The target was an acylneuraminate cytidylyltransferase family protein from Bacteroidota, possibly a single domain of it. The site addressed by the binder, a 120-residue nanobody, combined helical surface with part of a strand and the adjoining loops.

Target sequence: MKILAVIPARGGSKGIPRKNIKMLGSKPLIAYSIDVALESQLFDDIIVSTEDDEIAAVASEYGAKVPFLRRKELANDTAPTIDVLVDLLQNEMIARESYDAICLLQCTTPFRDLKEVSKAVEQFKNSNADSLVSVRKVPDHFNPHWTFERNIQGNLKIATGDKHLITRRQELPEAFYRDGSVYLTKVSVILEQKSLFGQSIAYVENKFELEVNLDTMKDWKVAENMLVQ

Starting nanobody: QVQLQESGGGLVQAGGSLRLSCAASGSILRINKMGWYRQAPGKQRELVAAIWSDGYTNYANSVKGRFTISRDNAANTVYLQMNSLKPEDTAVYYCNVIAFIAPRSVENYWGQGTQVTVSS

This is the structural model for those sequences.
């Protein structure tokens, strides 16, 4: 199976200016995703998708390729990730390589364990699923069967749409959330279904103790404190 | 434990040529990428050219057609042939290497830099 690692990194971040090349400890944020992709030795190539010349230069400095820049209309606040991936895969330089799958490695989840990434790729190869996503368990208190949504009338309804709450903890179905660490998707699913997930979604439960998603300067300070430890 | 030895800089008249070289030595398992960056006074360091172990190359737009990067894999050495030099090419040129020093350990190394001065 021929897998392309893709690291999206646009230049226009609002919560943390120039987030993707801002120094986190001894290296820029983007380098964390590049380093794990290189060190895992699981990918046939590693590409950064950016419209920004400075980000492209930093990506190259850390060993990722930027064979072409992303179109600027796909680098705004509203461009969906799926559109970025479709455009990348339709580029002749990428299409001729005949990749079977993409591994999406977002810059905003910099702390990955090599063993967990390896498990994700191995599970994806062994599954017949359209995609694989890294997940973590939803704590019981936040299980969808124990949460509510506000309805049109301004009152609460059970979030799952069930008529009755599940009353016993041992009866709660396990629930999971995406942690942003790893997405694996067949190229055919991306191009034919315009979907990162498709119809069948395999998973790996990420056991790595360091979890951060960098959206705000508060998150950034949490990440810096994790490096000290 | 990796050392980079740069050479080939100097003073040259506009329109002239220089060839930079950088040899990597030490405990290297394999080299992923070698490249050249430059920094002019008061400016940020910028990519000039880079070459990967599979032969893929990347050039800054300002040097395309004038500069050529190449590597000697046996000597762990990268070269930058700089032709048709312009005064705006004046900078300190830094060698950069991404190398595996162990099977799952990659490191980023920088040379000390070599001065290139292009007179008008």
């Amino acid at each position: 199976m021929k897998i392309l690692a893709v690291i999206p990194a646009r230049g226009g971040s609002k919560g943390i200016p120039r987030k993707n090349i801002k120094m986190l400890g001894s290296k820029p944020l983007i380098a964390y995703s590049i380093d794990v992709a290189l060190e895992s030795q699981l990918f046939d190539d590693i590409i950064v998708s950016t419209e920004d010349d400075e980000i492209a230069a930093v990506a190259s400095e850390y060993g990722a390729k930027v064979p072409f820049l992303r179109r600027k209309e796909l680098a705004n606040d509203t461009a969906p990730t799926i559109d970025v991936l479709v455009d990348l895969l339709q580029n002749e330089m990428i299409a001729r390589e005949s990749y079977d799958a993409i591994c999406l490695l977002q810059c905003t989840t910099p702390f990955r364990d090599l063993k967990e990434v390896s498990k994700a790729v191995e599970q994806f190869k062994n599954s017949n699923a359209d995609s694989l996503v890294s997940v973590r368990k939803v704590p019981d208190h936040f299980n969808p069967h124990w949460t509510f949504e506000r309805n049109i009338q301004g009152n609460l309804k059970i979030a799952t749409g069930d008529k009755h709450l599940i009353t016993r903890r041992q009866e709660l179905p396990e629930a999971f959330y995406r942690d942003g660490s790893v997405y694996l998707t067949k190229v055919s699913v991306i191009l034919e279904q315009k979907s990162l997930f498709g119809q069948s979604i395999a998973y790996v439960e990420n056991k790595f103790e360091l979890e951060v998603n960098l959206d705000t300067m508060k998150d950034w300070k949490v990440a810096e404190n994790m490096l000290v430890q | 434990q990796v050392q980079l030895q740069e050479s080939g800089g100097g003073l040259v008249q506009a329109g002239g040529s220089l060839r930079l070289s950088c040899a990597a030595s030490g405990s290297i398992l394999r080299i992923n990428k070698m490249g050249w960056y430059r920094q002019a006074p008061g400016k940020q360091r910028e990519l000039v050219a880079a070459i990967w172990s599979d032969g893929y190359t990347n050039y800054a737009n300002s040097v395309k057609g004038r500069f050529t990067i190449s590597r000697d894999n046996a000597a762990n050495t990268v070269y930058l042939q700089m032709n048709s030099l312009k005064p705006e090419d004046t900078a300190v040129y830094y060698c950069n290497v991404i190398a595996f020093i162990a099977p799952r350990s990659v490191e980023n190394y920088w040379g000390q830099g070599t001065q290139v001065t292009v007179s008008s």

All structures and effects were determined by computation, not by experiment. Numbering is sequential along each chain and follows no antibody scheme. Each step changed the working design, the best nanobody up to that point.

Step 1 assessed K33Y+S105R, whose predicted binding was far weaker than that of the starting design. Binder K33, in CDR1, had hydrogen-bonded to the backbone of target S60 and E61, while S105, in CDR3, had only grazed target E39. The variant could not be placed reliably on the target. Loss of the lysine's bonds was a plausible cause, although neither change was tested alone, and both were dropped.

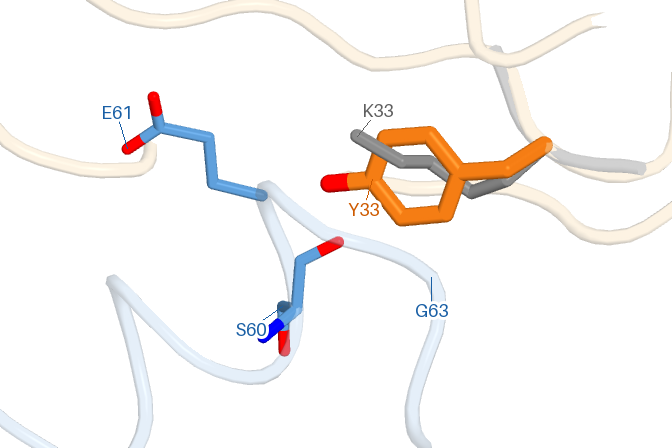
K33Y overlaid on the earlier pose near target S60, E61 and G63, with the old side chain gray, the new one orange and target residues blue. Each close-up shows one of several predicted models, with close polar atoms joined by dashes; a bond that most other predictions lack is treated as absent in the text.

In step 2, W52H+Y56V was predicted to be far worse. In CDR2, W52 had lain against target S60 and G63 to K65, and binder Y56 against target K65 and P67, each also bonding to the target backbone. No dependable complex emerged, perhaps because the smaller side chains covered this loop poorly. Both original residues were kept.

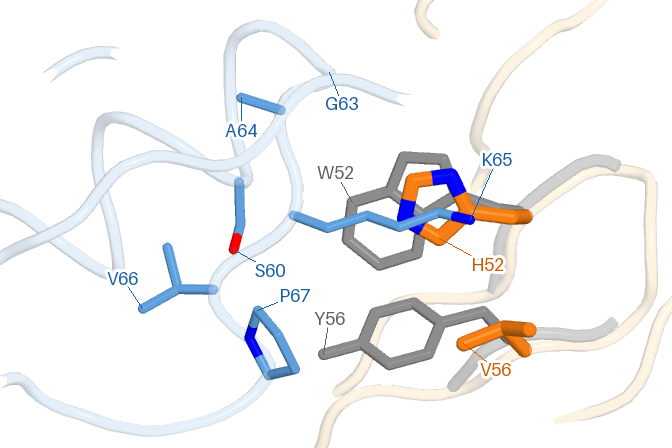
W52H+Y56V overlaid on the earlier pose near target S60 and G63 to P67.

The step 3 mutant, Y56H+R104K, was classed as reducing predicted affinity and was set aside. Binder H56 still met target K65 but lost the contact with P67 and the bond to the V66 backbone. In CDR3, K104 lacked the arginine's bond to the backbone of target S40. Either change could have contributed.

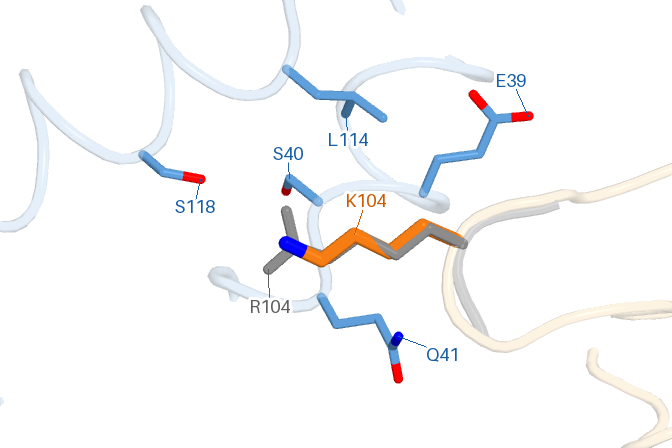
R104K beside target E39, S40, Q41, L114 and S118.

Step 4 examined R104G, and its computed binding was on par with that of the working design. The bond to target S40 disappeared, as did one from the binder's P103 backbone to target Q41. The arginine thus appeared dispensable, which implicated Y56H in the previous result. Glycine was not adopted.

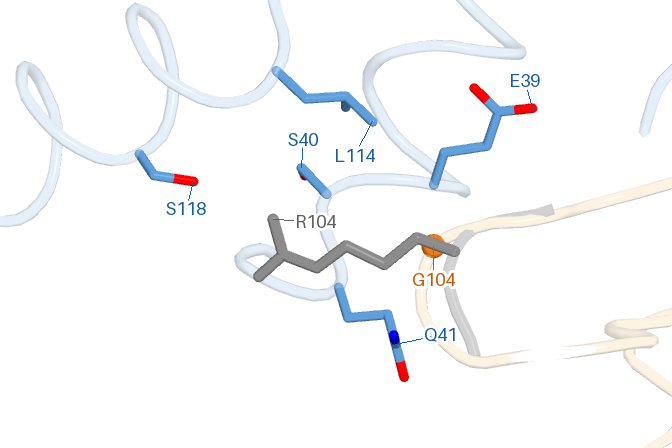
R104G beside target E39, S40, Q41, L114 and S118.

For W52T+P103N, in step 5, the prediction was far worse, and the pair was discarded. No trustworthy pose was obtained. A small threonine probably could not replace the broad indole on the target loop around G63, although removing the proline may also have loosened CDR3 near target Q41.

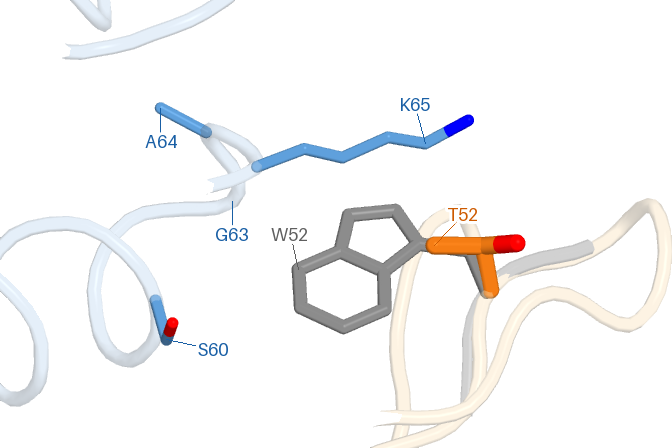
W52T overlaid on the earlier pose near target S60, G63, A64 and K65.

In step 6, Y56I+V106K was modelled as affinity-reducing. Binder K106 preserved the packing against target L38 and E39 and added a salt bridge to D35, but binder I56 lost target V66 and P67. New contacts elsewhere, including a salt bridge from framework R45 to target E61, came with the loss of the bond from binder K33 to that glutamate. The added charge pairs apparently did not compensate, and neither change was kept.

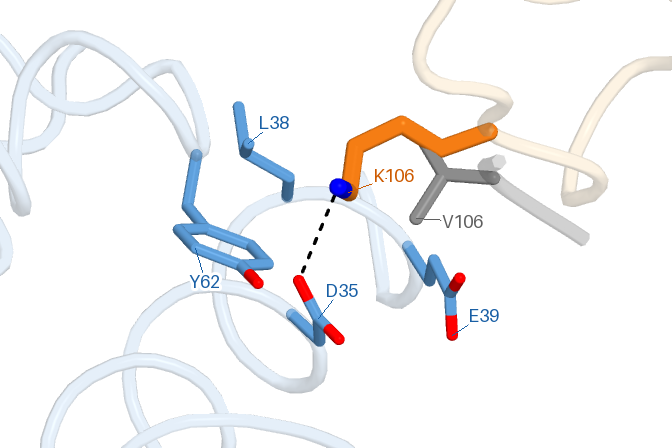
V106K beside target D35, L38, E39 and Y62.

Step 7 concerned V106A, whose expected binding was weaker than that of the working design. Alanine gave up the packing against target L38 and E39 and the backbone bond to E39. Although binder R45 and N108 gained contacts with target E61, a methyl group seemed too small for this helical surface, and valine stayed.

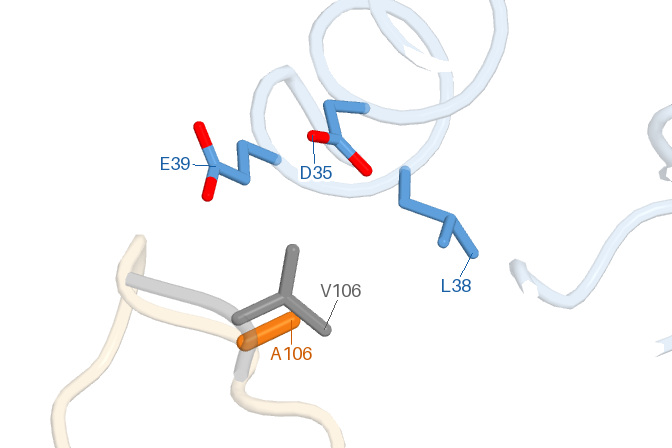
V106A beside target D35, L38 and E39.

In step 8, N58D was computed to be far worse and was rejected. Binder N58, in CDR2, had hydrogen-bonded to target S60, and the variant had no reliable placement. Aspartate is similar in size, so the added negative charge or the missing amide donor was the likely cause.

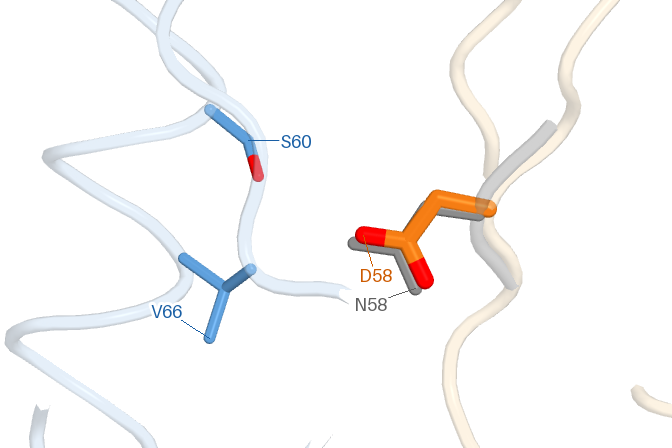
N58D overlaid on the earlier pose near target S60 and V66.

The step 9 mutant, N108R, was classed as greatly enhancing predicted affinity. The CDR3 asparagine had scarcely reached target E61 and Y62. Arginine formed a salt bridge with target D35, lay against Y62 and bonded to that tyrosine's backbone. Its length and charge probably allowed it to engage both residues, outweighing contacts lost by binder Y37 and W52. This variant became the working design.

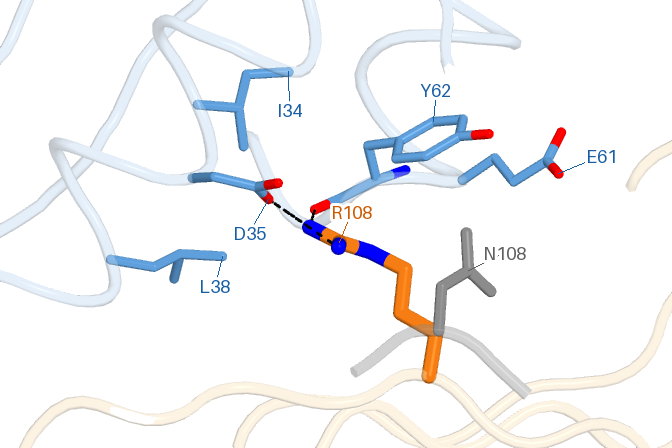
N108R beside target I34, D35, L38, E61 and Y62.

Step 10 assessed R104L+R108F, whose modelled binding was far weaker than that of the new working design. Binder F108 still rested on target Y62 but could form neither the salt bridge nor the hydrogen bond, suggesting that packing alone was insufficient. Binder L104 also lost the contacts that arginine now made with target L114 and S118. Both arginines were retained.

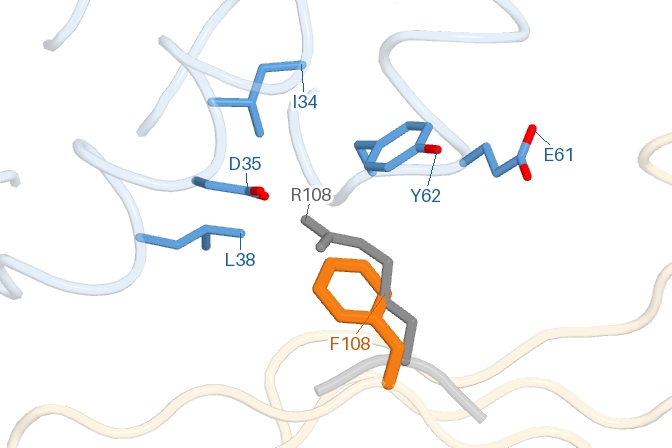
R108F beside target I34, D35, L38, E61 and Y62.

For R30S+F100W, in step 11, the prediction was no appreciable difference. Binder W100 maintained the packing against target L38 and Q41 and added a bond to the L38 backbone. Meanwhile, bonds from binder R30 to target Q41 and from binder V106 to target E39 were lost. Gains and losses may have cancelled, and the working design stood.

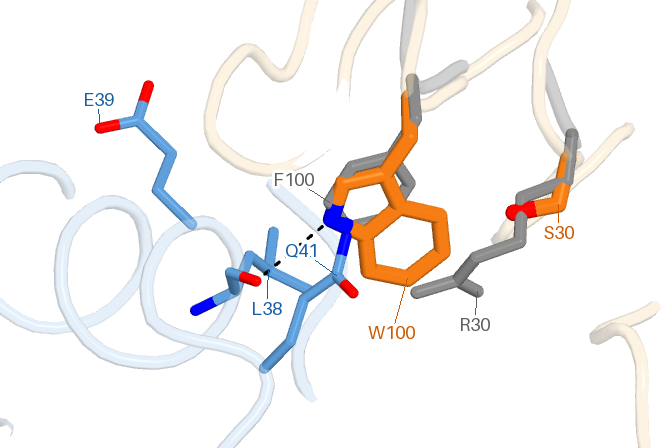
R30S+F100W beside target L38, E39 and Q41.

In step 12, V106A, now in the presence of binder R108, was modelled as affinity-reducing and was not kept. Alanine held on to target L38 and the backbone bond to E39 but no longer packed against that glutamate. Both alanine variants shared this loss, suggesting that the branched side chain itself mattered.

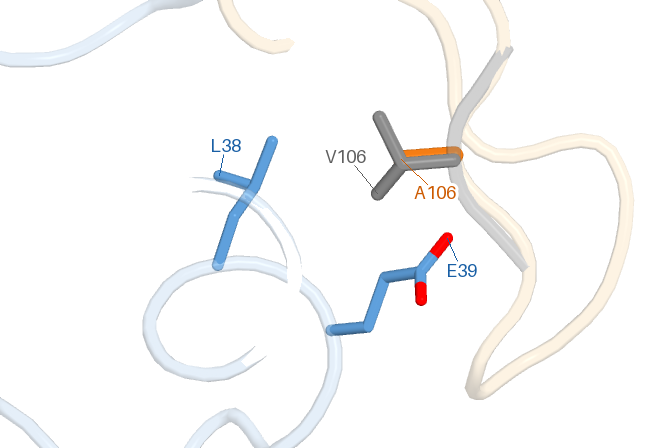
V106A beside target L38 and E39.

Step 13 examined N32Y+N96Y, and its predicted binding was stronger than that of the working design. Both asparagines had made only marginal contact. In CDR1, Y32 covered target L38 and G63 and bonded to the G63 backbone. In CDR3, Y96 lay against target E61 and bonded to its backbone. Binder K33 and W52 each ceded a contact in this area. The tyrosines probably filled gaps while satisfying exposed backbone groups, though their separate contributions were unknown. Both were carried forward.

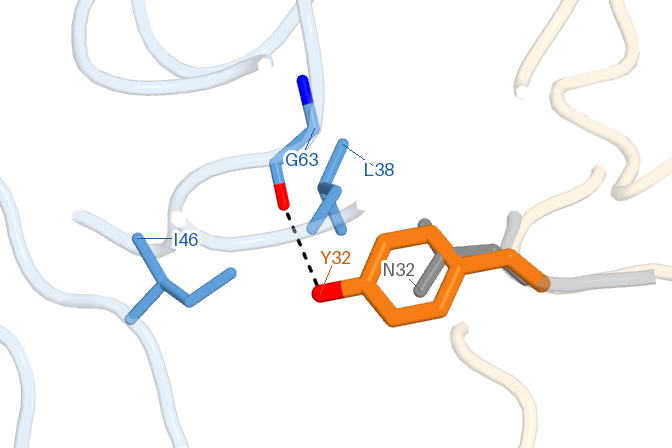
N32Y beside target L38, I46 and G63.

In step 14, R104L was computed to make little difference and was not adopted. Leucine kept the contact with target L114 but not the packing against E39, again suggesting that this position needed no positive charge.

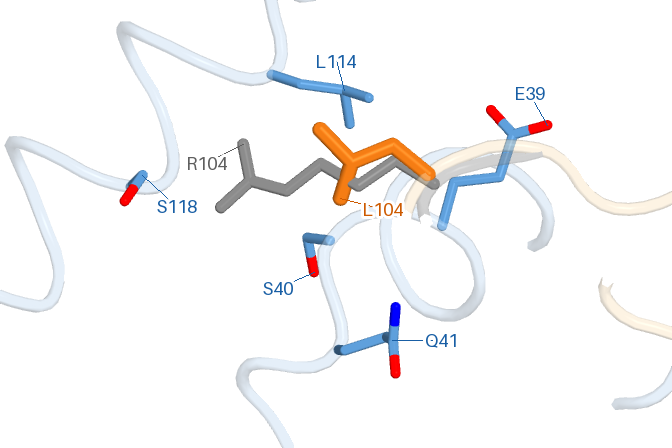
R104L beside target E39, S40, Q41, L114 and S118.

The step 15 mutant, W52D+F100M, was classed as reducing predicted affinity. Binder D52 touched target K65 without forming a salt bridge and lost the bond to the G63 backbone. Binder M100 exchanged target L38 for E39. In addition, binder Y32 left target G63, and binder R30 lost its bond to target Q41. The two aromatic residues may have helped position their neighbours, and both were retained.

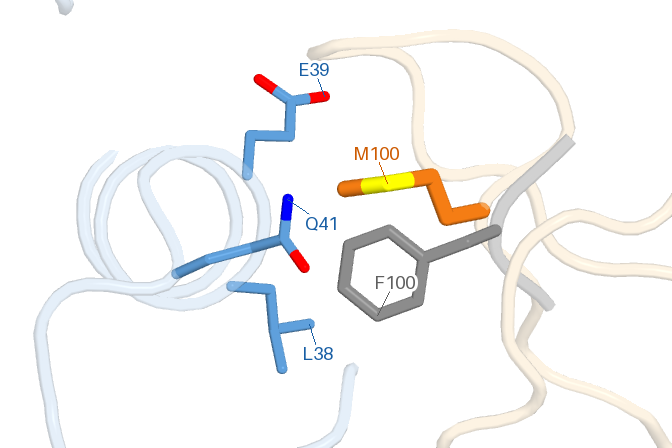
F100M beside target L38, E39 and Q41.

Step 16 concerned R104Y+S105K, whose expected binding roughly matched that of the working design. Both new side chains merely brushed the target, and the lysine made no salt bridge with nearby target E39. Neither was carried forward.

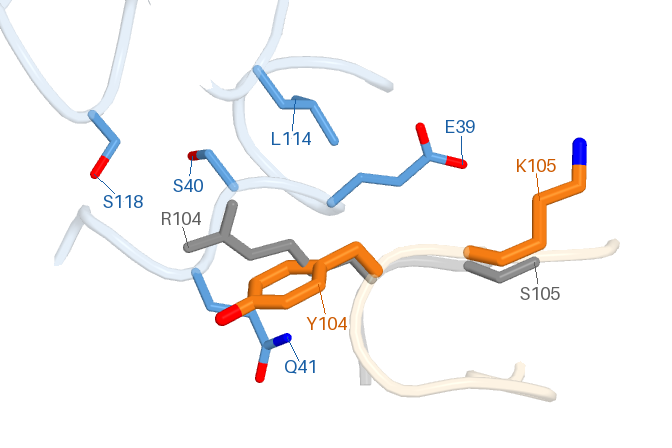
R104Y+S105K beside target E39, S40, Q41, L114 and S118.

For R104L+R108E, in step 17, the prediction was far worse, and the pair was dropped. Binder E108 had no persistent target contact, and binder Y96 and V106 also lost interactions. Because R104L alone had been neutral in this design, the decline was attributable to R108E, whose carboxylate was probably repelled by target D35.

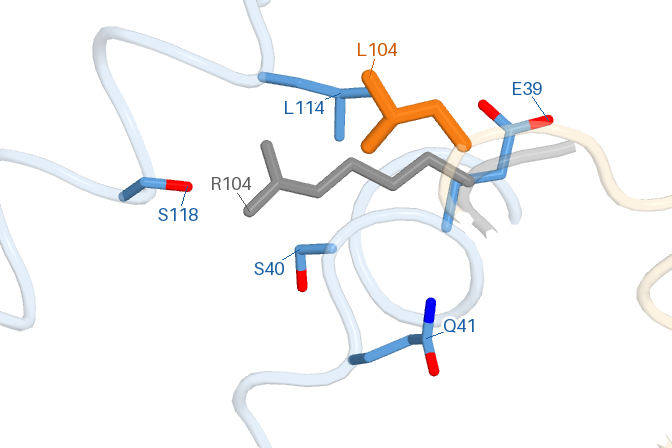
R104L beside target E39, S40, Q41, L114 and S118.

The best design overall carried N32Y+N96Y+N108R. Its interface was confidently modelled, and its predicted binding was far stronger than that of the start.

Final nanobody: QVQLQESGGGLVQAGGSLRLSCAASGSILRIYKMGWYRQAPGKQRELVAAIWSDGYTNYANSVKGRFTISRDNAANTVYLQMNSLKPEDTAVYYCYVIAFIAPRSVERYWGQGTQVTVSS

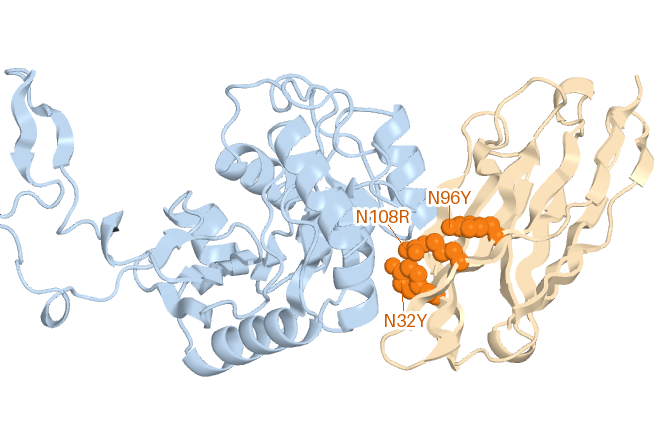
The final complex, with the target pale blue, the binder pale orange and the side chains of N32Y+N96Y+N108R as orange spheres.

Against this target, the predictions most clearly favored arginine at binder position 108, reaching both target D35 and Y62. They also favored the tyrosine pair at binder positions 32 and 96, which combined packing with bonds to the backbone of target G63 and E61, and valine at binder position 106 against target L38 and E39. Aromatic residues appeared preferable at binder positions 52 and 56, along the target's G63 to P67 loop, as did lysine at binder position 33, although this evidence came from paired changes. Binder position 100 accommodated a large ring beside target L38 and Q41, while binder position 104 tolerated varied side chains without gain. The predictions argued against acidic residues at binder positions 58 and 108, against shortening binder V106, and against trading the large CDR2 rings for smaller side chains.